# Refining a minibinder against an Arm DNA-binding domain

The binder covers a surface made of the target's N-terminal loop and a neighboring group of β-strands, where exposed hydrophobic side chains lie among lysines and arginines. The target is an Arm DNA-binding domain-containing protein from Pseudomonadota, and the sequence may be just one domain of it. Every structure and outcome here is computed, not measured.

Target sequence: MAKRIIPLVPKQIDNAKPKDSTYTLFDGSGLYLEIAPTGSKLWRMKAKLNGKAMRLSFGKYPDISLAQARKKRDEARKLIAEGIDPREEKESTYRGRKGQNGTYL

Starting binder: DEEEEDASSASSKIYDRMMDLMEDYQEYFLELLEEGEFELARIARTIFYEEIRKYSPTNAEAFYEHLLMLLEEALA

The two are predicted to dock like this:
């Protein structure tokens, strides 16, 4: 019987208090939440492409929900697995490429 | 040029190492919980706190609290 412990739930994020300096909470698979002394909560992703570390930013909580951040993390992981820098694909999609219902080749 | 690059790289590398350790520690901690190794998890939590504290007391405190919440969820 698999008993999974979910690293983050919305209640935990909502209850996270600011501290004297920025700290992080990890969701797994590279996704984490940065909590600033101001109380700002920023979604970020720790990743590696072609042996080089990178950090991605997915927006602020709660504007970007936990579920949305996980989706962005999963999409970025898929691109990285294909050798594609998600920042370049994100820019292409932002400029009107068919990302939602089209086939991406 | 290299000296400036090395200093910036060293600072970024220290932060990256702390982040790598925390991620690895949490994965190991979750494995202990899934295996029912709760006593080892309690010991590991304290060891992880002391290690991360060398990088950032604030992150060490937050991590310590977070791992306790995971342990409590596993015991519930």
């Amino acid at each position: 019987m698999a008993k999974r412990i979910i690293p983050l739930v919305p209640k935990q994020i909502d209850n996270a208090k600011p501290k004297d300096s920025t700290y992080t909470l990890f969701d797994g698979s590279g996704l984490y939440l940065e909590i600033a002394p101001t109380g700002s909560k920023l979604w970020r992703m720790k990743a590696k492409l072609n042996g080089k570390a990178m950090r991605l930013s997915f927006g602020k909580y709660p504007d970007i929900s936990l579920a949305q951040a996980r989706k962005k993390r999963d999409e970025a992981r898929k691109l990285i697995a294909e050798g594609i820098d998600p920042r370049e694909e994100k820019e292409s999609t932002y400029r009107g490429r068919k990302g939602q219902n089209g086939t991406y080749l | 040029d290299e000296e400036e690059e090395d200093a910036s790289s060293a600072s970024s590398k220290i932060y990256d190492r702390m982040m790598d350790l925390m991620e690895d520690y949490q994965e190991y901690f979750l494995e202990l919980l899934e295996e029912g190794e709760f006593e080892l998890a309690r010991i590991a939590r304290t060891i992880f706190y002391e290690e991360i504290r060398k990088y950032s007391p604030t992150n060490a405190e937050a991590f310590y609290e977070h791992l306790l919440m995971l342990l409590e969820e596993a015991l519930a």

The 76-residue binder lays helix 1 across target F26, Y32, K46 and R55, while helix 3 runs past target K19, Y23, P7 and I5. Each design is compared with the parent sequence, the best one so far. All changes are in the binder.

## M19L and A76Q

M19, in helix 1, rests against target T24, F26 and Y32, and the terminal A76 grazes target K3. Predicted binding is improved, and this design becomes the parent sequence.

L19 keeps the aromatic contacts and trades target T24 for K46, while binder S12 gains a hydrogen bond to target R55. Q76 remains peripheral, so a better fit of leucine is the likelier explanation, though neither change is tested alone.

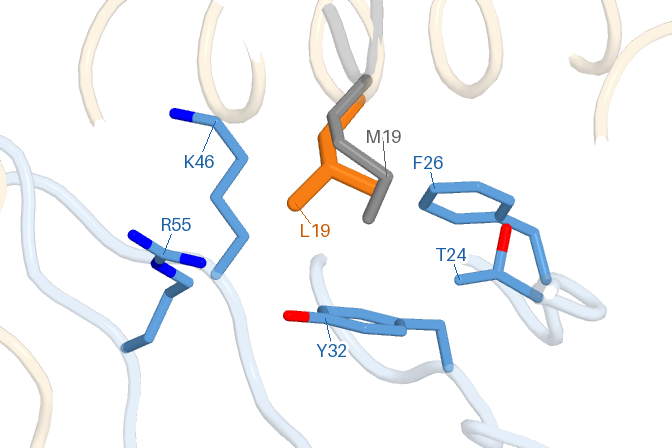
M19L near target F26, Y32 and K46, with the old side chain gray, the new one orange and target residues blue. The close-ups each come from a single predicted structure, whose polar contacts are dashed; the description keeps to bonds found in a majority of the models.

## E35T, N59G and H66W

E35 brushes target A2. In helix 3, N59 hydrogen-bonds to target T22 and T24 and touches Y23, while H66 bonds to the backbone of target P7 and touches L25. Predicted binding is sharply reduced.

T35 has no steady contact, and G59 hardly reaches target Y23. W66 spreads over target P7, L8, Q12 and L25 but loses the hydrogen bond. The extra bulk may not repay what is lost at 59 and 66.

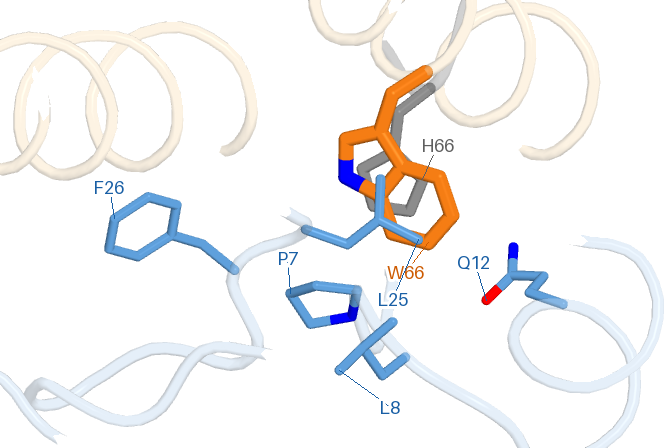
H66W beside target P7, L8, Q12 and L25.

## D16N, E23Y and Q26T

Along helix 1, D16 forms a salt bridge with target R55, E23 touches target F26 and bonds to the S29 and G30 backbone, and Q26 bonds to the target F26 backbone. Together the changes reduce predicted binding.

Neutral N16 cannot form the salt bridge, and Y23 and T26 of the binder only pack, on target G30 and F26 respectively. Binder E65 also loses its bridge to target K19. These polar losses probably add up.

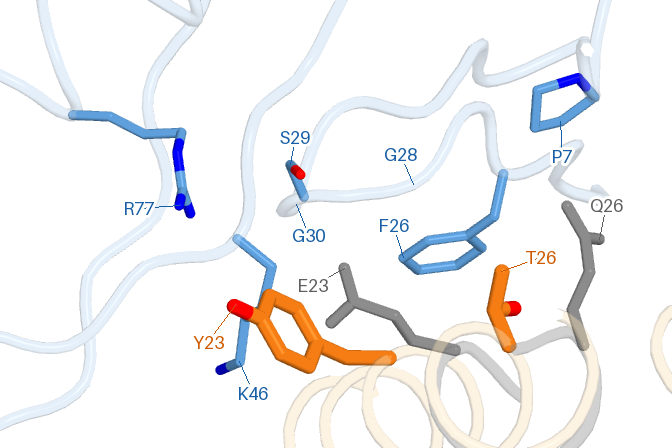
E23Y and Q26T near target F26, S29 and G30.

## D20Y and T58H

Binder D20 pairs with target K46, and T58 touches target K19 and Y23 while hydrogen-bonding to S21. Predicted binding is reduced.

Y20 still meets the lysine but offers no opposite charge. H58 lies against target D20 and S21 without the hydrogen bond. Either loss could be responsible.

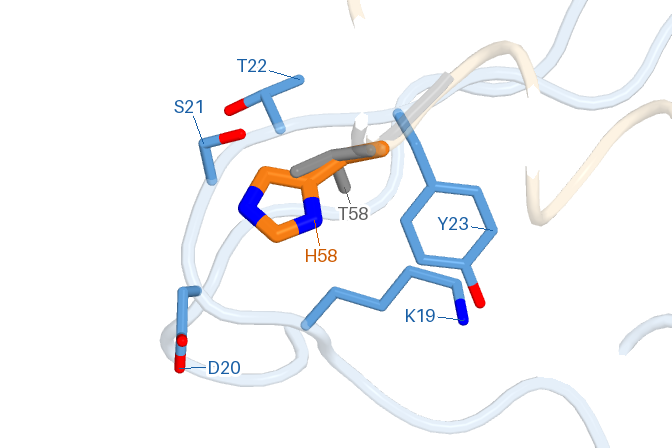
T58H beside target K19, D20, S21 and Y23.

## E4N, L19E and E34R

E4 grazes target R44 and R55, L19 sits on target F26, Y32 and K46, and binder E34 skims the target's N-terminal loop. The result is a large reduction in predicted binding.

N4 and R34 make no steady contact. E19 gains a salt bridge with target R55 but leaves Y32 and K46. A carboxylate probably suits this aromatic patch poorly, and R34 may be repelled by the basic loop.

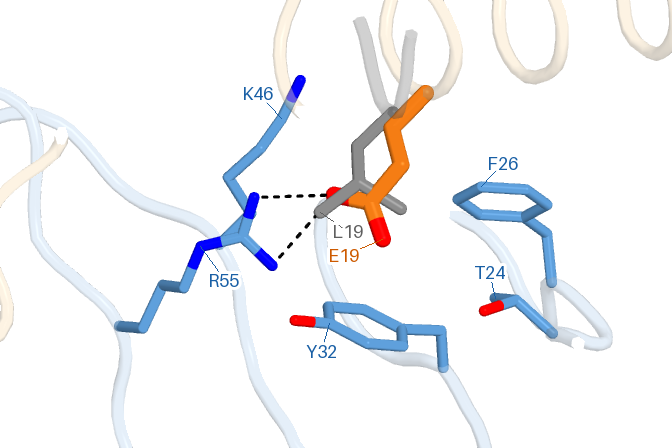
L19E among target F26, Y32, K46 and R55.

## E27A, E34Q and L70S

E27 has no steady partner, binder E34 skims the target's N-terminal loop, and L70 in helix 3 covers target I5 and P7. Here predicted binding is greatly reduced.

A27 makes no lasting contact, Q34 meets target R4, and S70 shifts to target I6. Binder E23 and Q26 both lose contacts with target F26. Shrinking leucine to a polar serine plausibly loosens the hydrophobic hold on the loop.

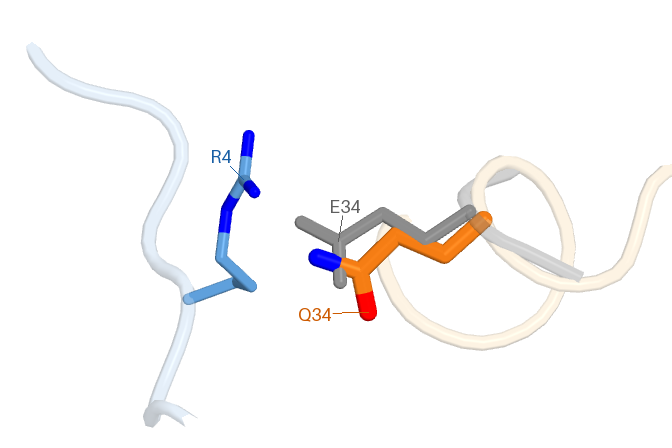
E34Q near target R4, with the old binder superimposed on the new pose.

## D16W and L33S

D16 pairs with target R55, and L33 lightly touches target I5. Predicted binding is reduced by a wide margin.

No reliable pose emerges, so contacts cannot explain the result. Tryptophan removes a useful charge and adds bulk, while serine could weaken the binder's own helix packing.

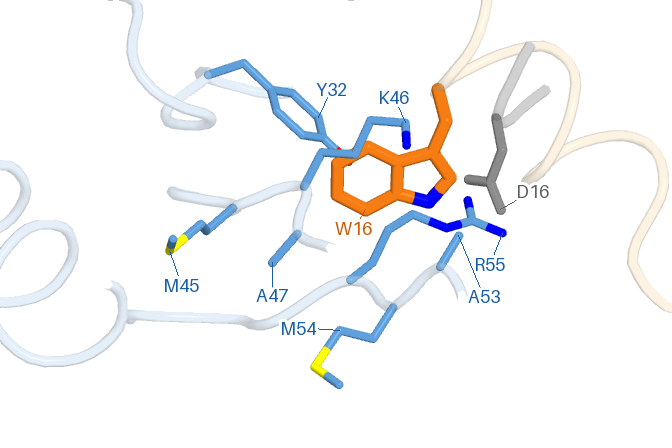
D16W near target Y32, K46 and R55, with the variant superimposed on the parent's pose.

## E5H and E23K

E5 has no steady target contact, whereas E23 touches target F26 and bonds to the S29 and G30 backbone. This pair reduces predicted binding.

H5 also lacks a partner. K23 packs against target F26 and G30 without those bonds, and its positive charge may be unwelcome near target K46.

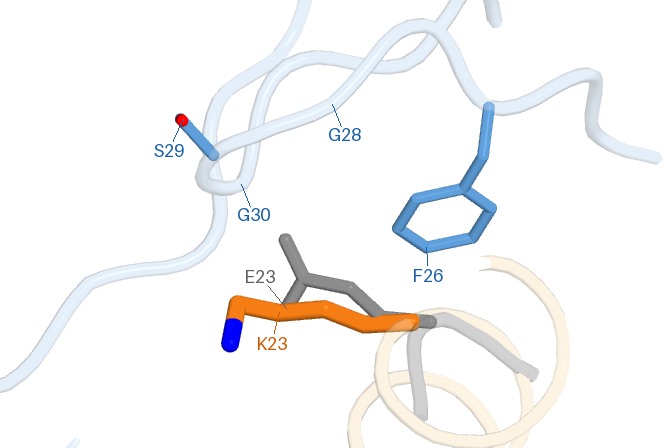
E23K beside target F26, S29 and G30.

## T58L and N59Q

T58 hydrogen-bonds to target S21 and N59 to target T22 and T24, and both touch target Y23. Predicted binding is strongly reduced.

L58 makes broader contact but has no hydroxyl for target S21. Q59 keeps the bonds to target T24 and drops the one to T22. Both replacements of T58 have now lost the same hydrogen bond and fared worse, suggesting that this turn prefers a small polar partner.

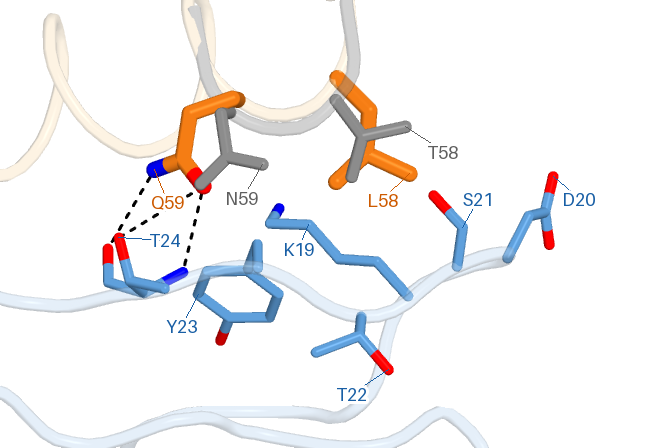
T58L and N59Q along target residues K19 to T24.

## E23A, L30I and N59L

E23 contacts target F26, S29 and G30, L30 rests on target I5, and N59 bonds to target T22 and T24 beside Y23. Predicted binding is improved, and all three changes enter the parent sequence.

A23 still touches target F26, I30 reaches both target I5 and P7, and L59 lies on target Y23. Binder D16 adds a salt bridge to target K46, and binder E34 engages target R4 and the I5 backbone. Better hydrophobic fit and these new contacts may outweigh the lost hydrogen bonds, but no single change can be credited.

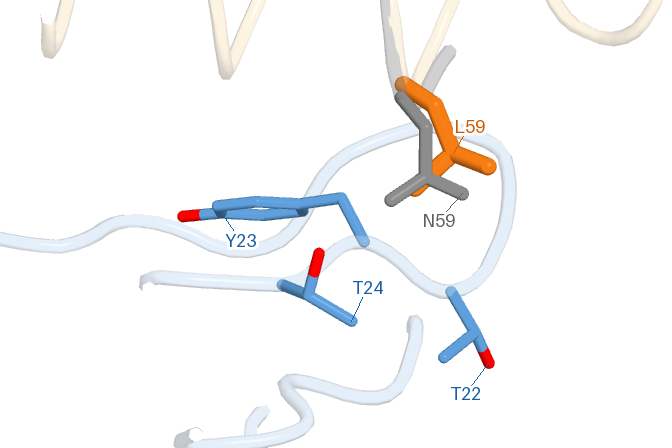
N59L beside target T22, Y23 and T24.

## A7P and A23E

A7 has no steady target contact, and A23 touches target F26. Predicted binding is essentially unchanged, so the parent sequence stays.

Binder P7 finds no partner. E23 recovers its backbone bonds and pairs with target K46, while binder D16 loses that lysine. The exchange may cancel out, and it suggests that the previous gain owes more to I30 or L59 than to A23.

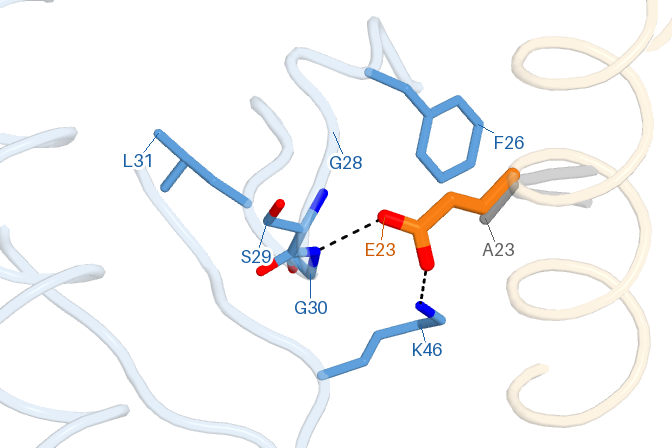
A23E near target F26, S29, G30 and K46.

## E4N and A7P

Neither E4 nor A7, early in helix 1, holds a steady contact with the target. Predicted binding is about the same, and neither change is kept.

The replacements also stay clear, although binder Q76 gains a backbone bond to target K3. This end of the helix seems to contribute little.

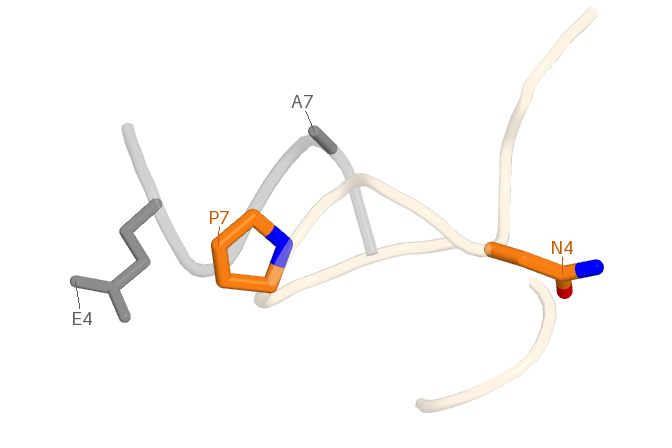
E4N and A7P, with the old binder superimposed on the new pose and no target residue close enough to draw.

## A23R, E65P and Q76K

A23 touches target F26, E65 in helix 3 pairs with target K19, and Q76 grazes target K3. A steep reduction in predicted binding follows.

The binder has no dependable placement. Proline removes the salt bridge and probably distorts helix 3, while the other changes add positive charge near a basic surface.

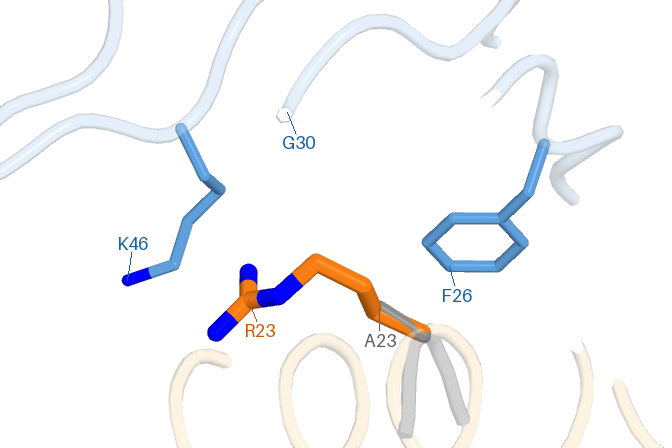
A23R near target F26, G30 and K46, with the variant superimposed on the parent's pose.

## A62K and E65L

A62 nestles against target K19 and Y23, and E65 forms a salt bridge with that lysine. Predicted binding is much reduced.

Again the pose is uncertain. A long, positive side chain at 62 could crowd and repel target K19 just as its acidic partner disappears.

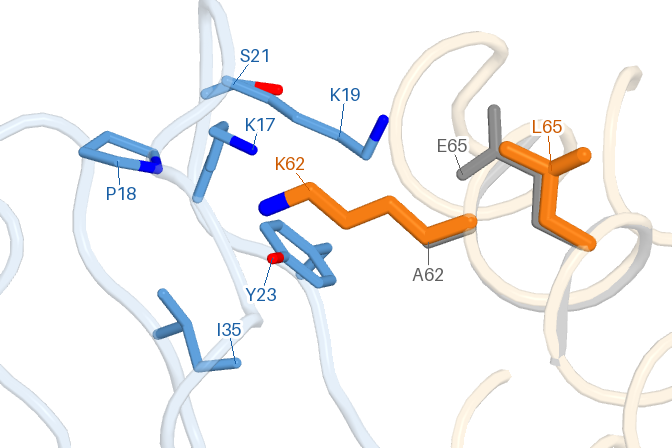
A62K and E65L near target K19 and Y23, with the variant superimposed on the parent's pose.

## E4N, A23E and A62G

E4 has no steady partner, A23 touches target F26, and A62 meets target K19 and Y23. These changes leave predicted binding roughly unchanged and are not carried forward.

N4 stays clear, E23 regains its backbone bonds, and G62 only brushes the target. Binder T58 packs more widely and E61 pairs with target K19, perhaps compensating. Position 62 appears to tolerate a smaller residue.

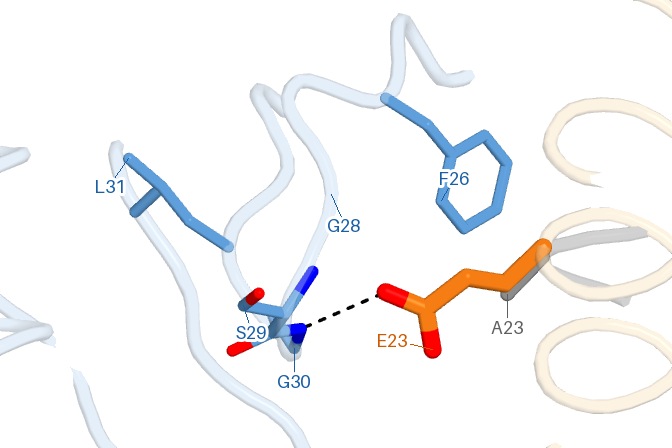
A23E beside target F26, S29 and G30.

## S12A, L19R and L70A

S12 grazes target R55, L19 covers target F26, Y32 and K46, and L70 covers target I5 and P7. Predicted binding is markedly reduced.

No trustworthy pose is found. Arginine would bring positive charge next to target K46, and alanine would leave the loop less covered, so two hydrophobic anchors probably weaken together.

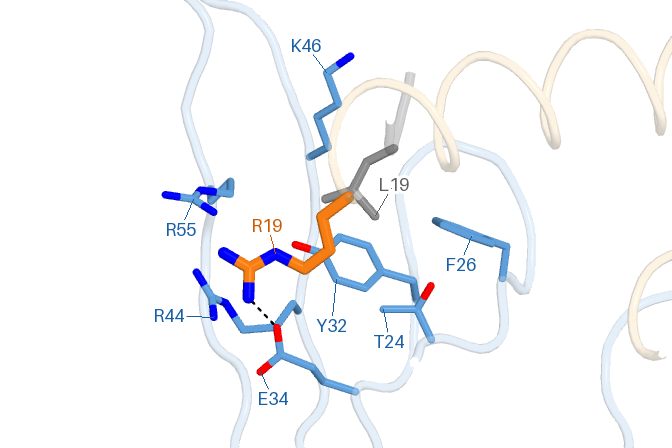
L19R among target F26, Y32, K46 and R55.

## S12N, L19P and E73D

S12 lies at the edge of target R55, L19 sits on the aromatic patch, and the backbone of E73 bonds to target K3. For this design, predicted binding is severely reduced.

The complex is too uncertain for contacts to be read. Proline is the main suspect, since it removes the leucine and likely kinks helix 1.

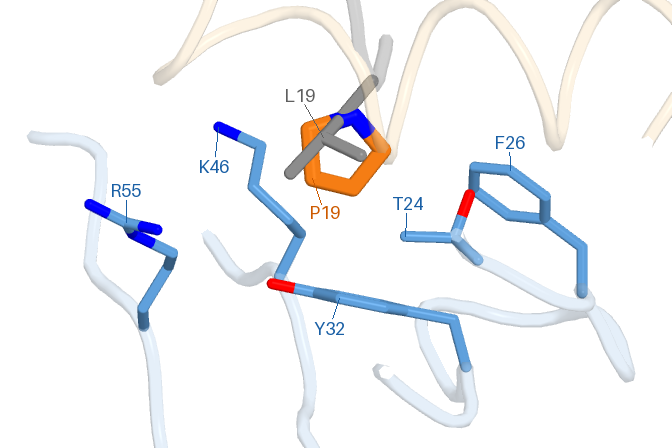
L19P near target F26, Y32 and K46, with the variant superimposed on the parent's pose.

## What this target wants from a binder

The best design carries M19L, E23A, L30I, N59L and A76Q. Its predicted binding is greatly improved over the start, and its interface is modelled with confidence.

Final binder: DEEEEDASSASSKIYDRMLDLMADYQEYFIELLEEGEFELARIARTIFYEEIRKYSPTLAEAFYEHLLMLLEEALQ

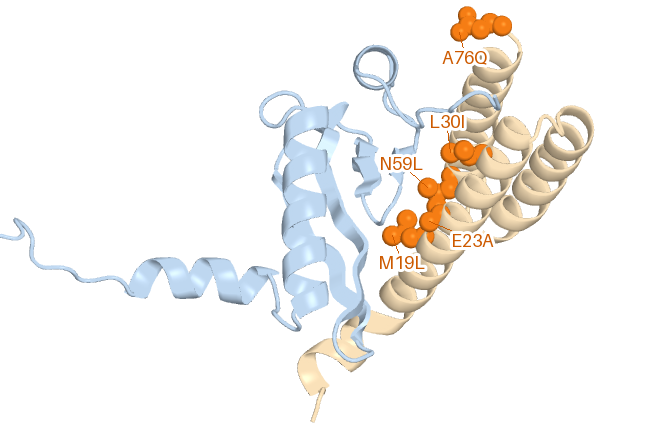
The whole final complex, with the target pale blue, the binder pale orange and side chains that differ from the start as orange spheres.

The predictions favor aliphatic side chains on the target's hydrophobic patches: L19 on target F26 and Y32, I30 and L70 on target I5 and P7, and L59 on target Y23. Around these, they favor acids facing basic residues, with binder D16 and D20 at target K46, D16 also at R55, and E65 at target K19. They also favor keeping the hydrogen bonds from binder Q26, E34 and H66 to the target backbone, and from T58 to target S21.

Position 62 seems best kept small, position 23 accepts alanine or glutamate, and positions 4 and 7 tolerate change. Because changes always come in groups, these individual preferences remain inferences. The predictions argue against charge at 19, shrinking L70, bulk at 58, added positive charge facing the target, and proline within the contacting stretches of either helix.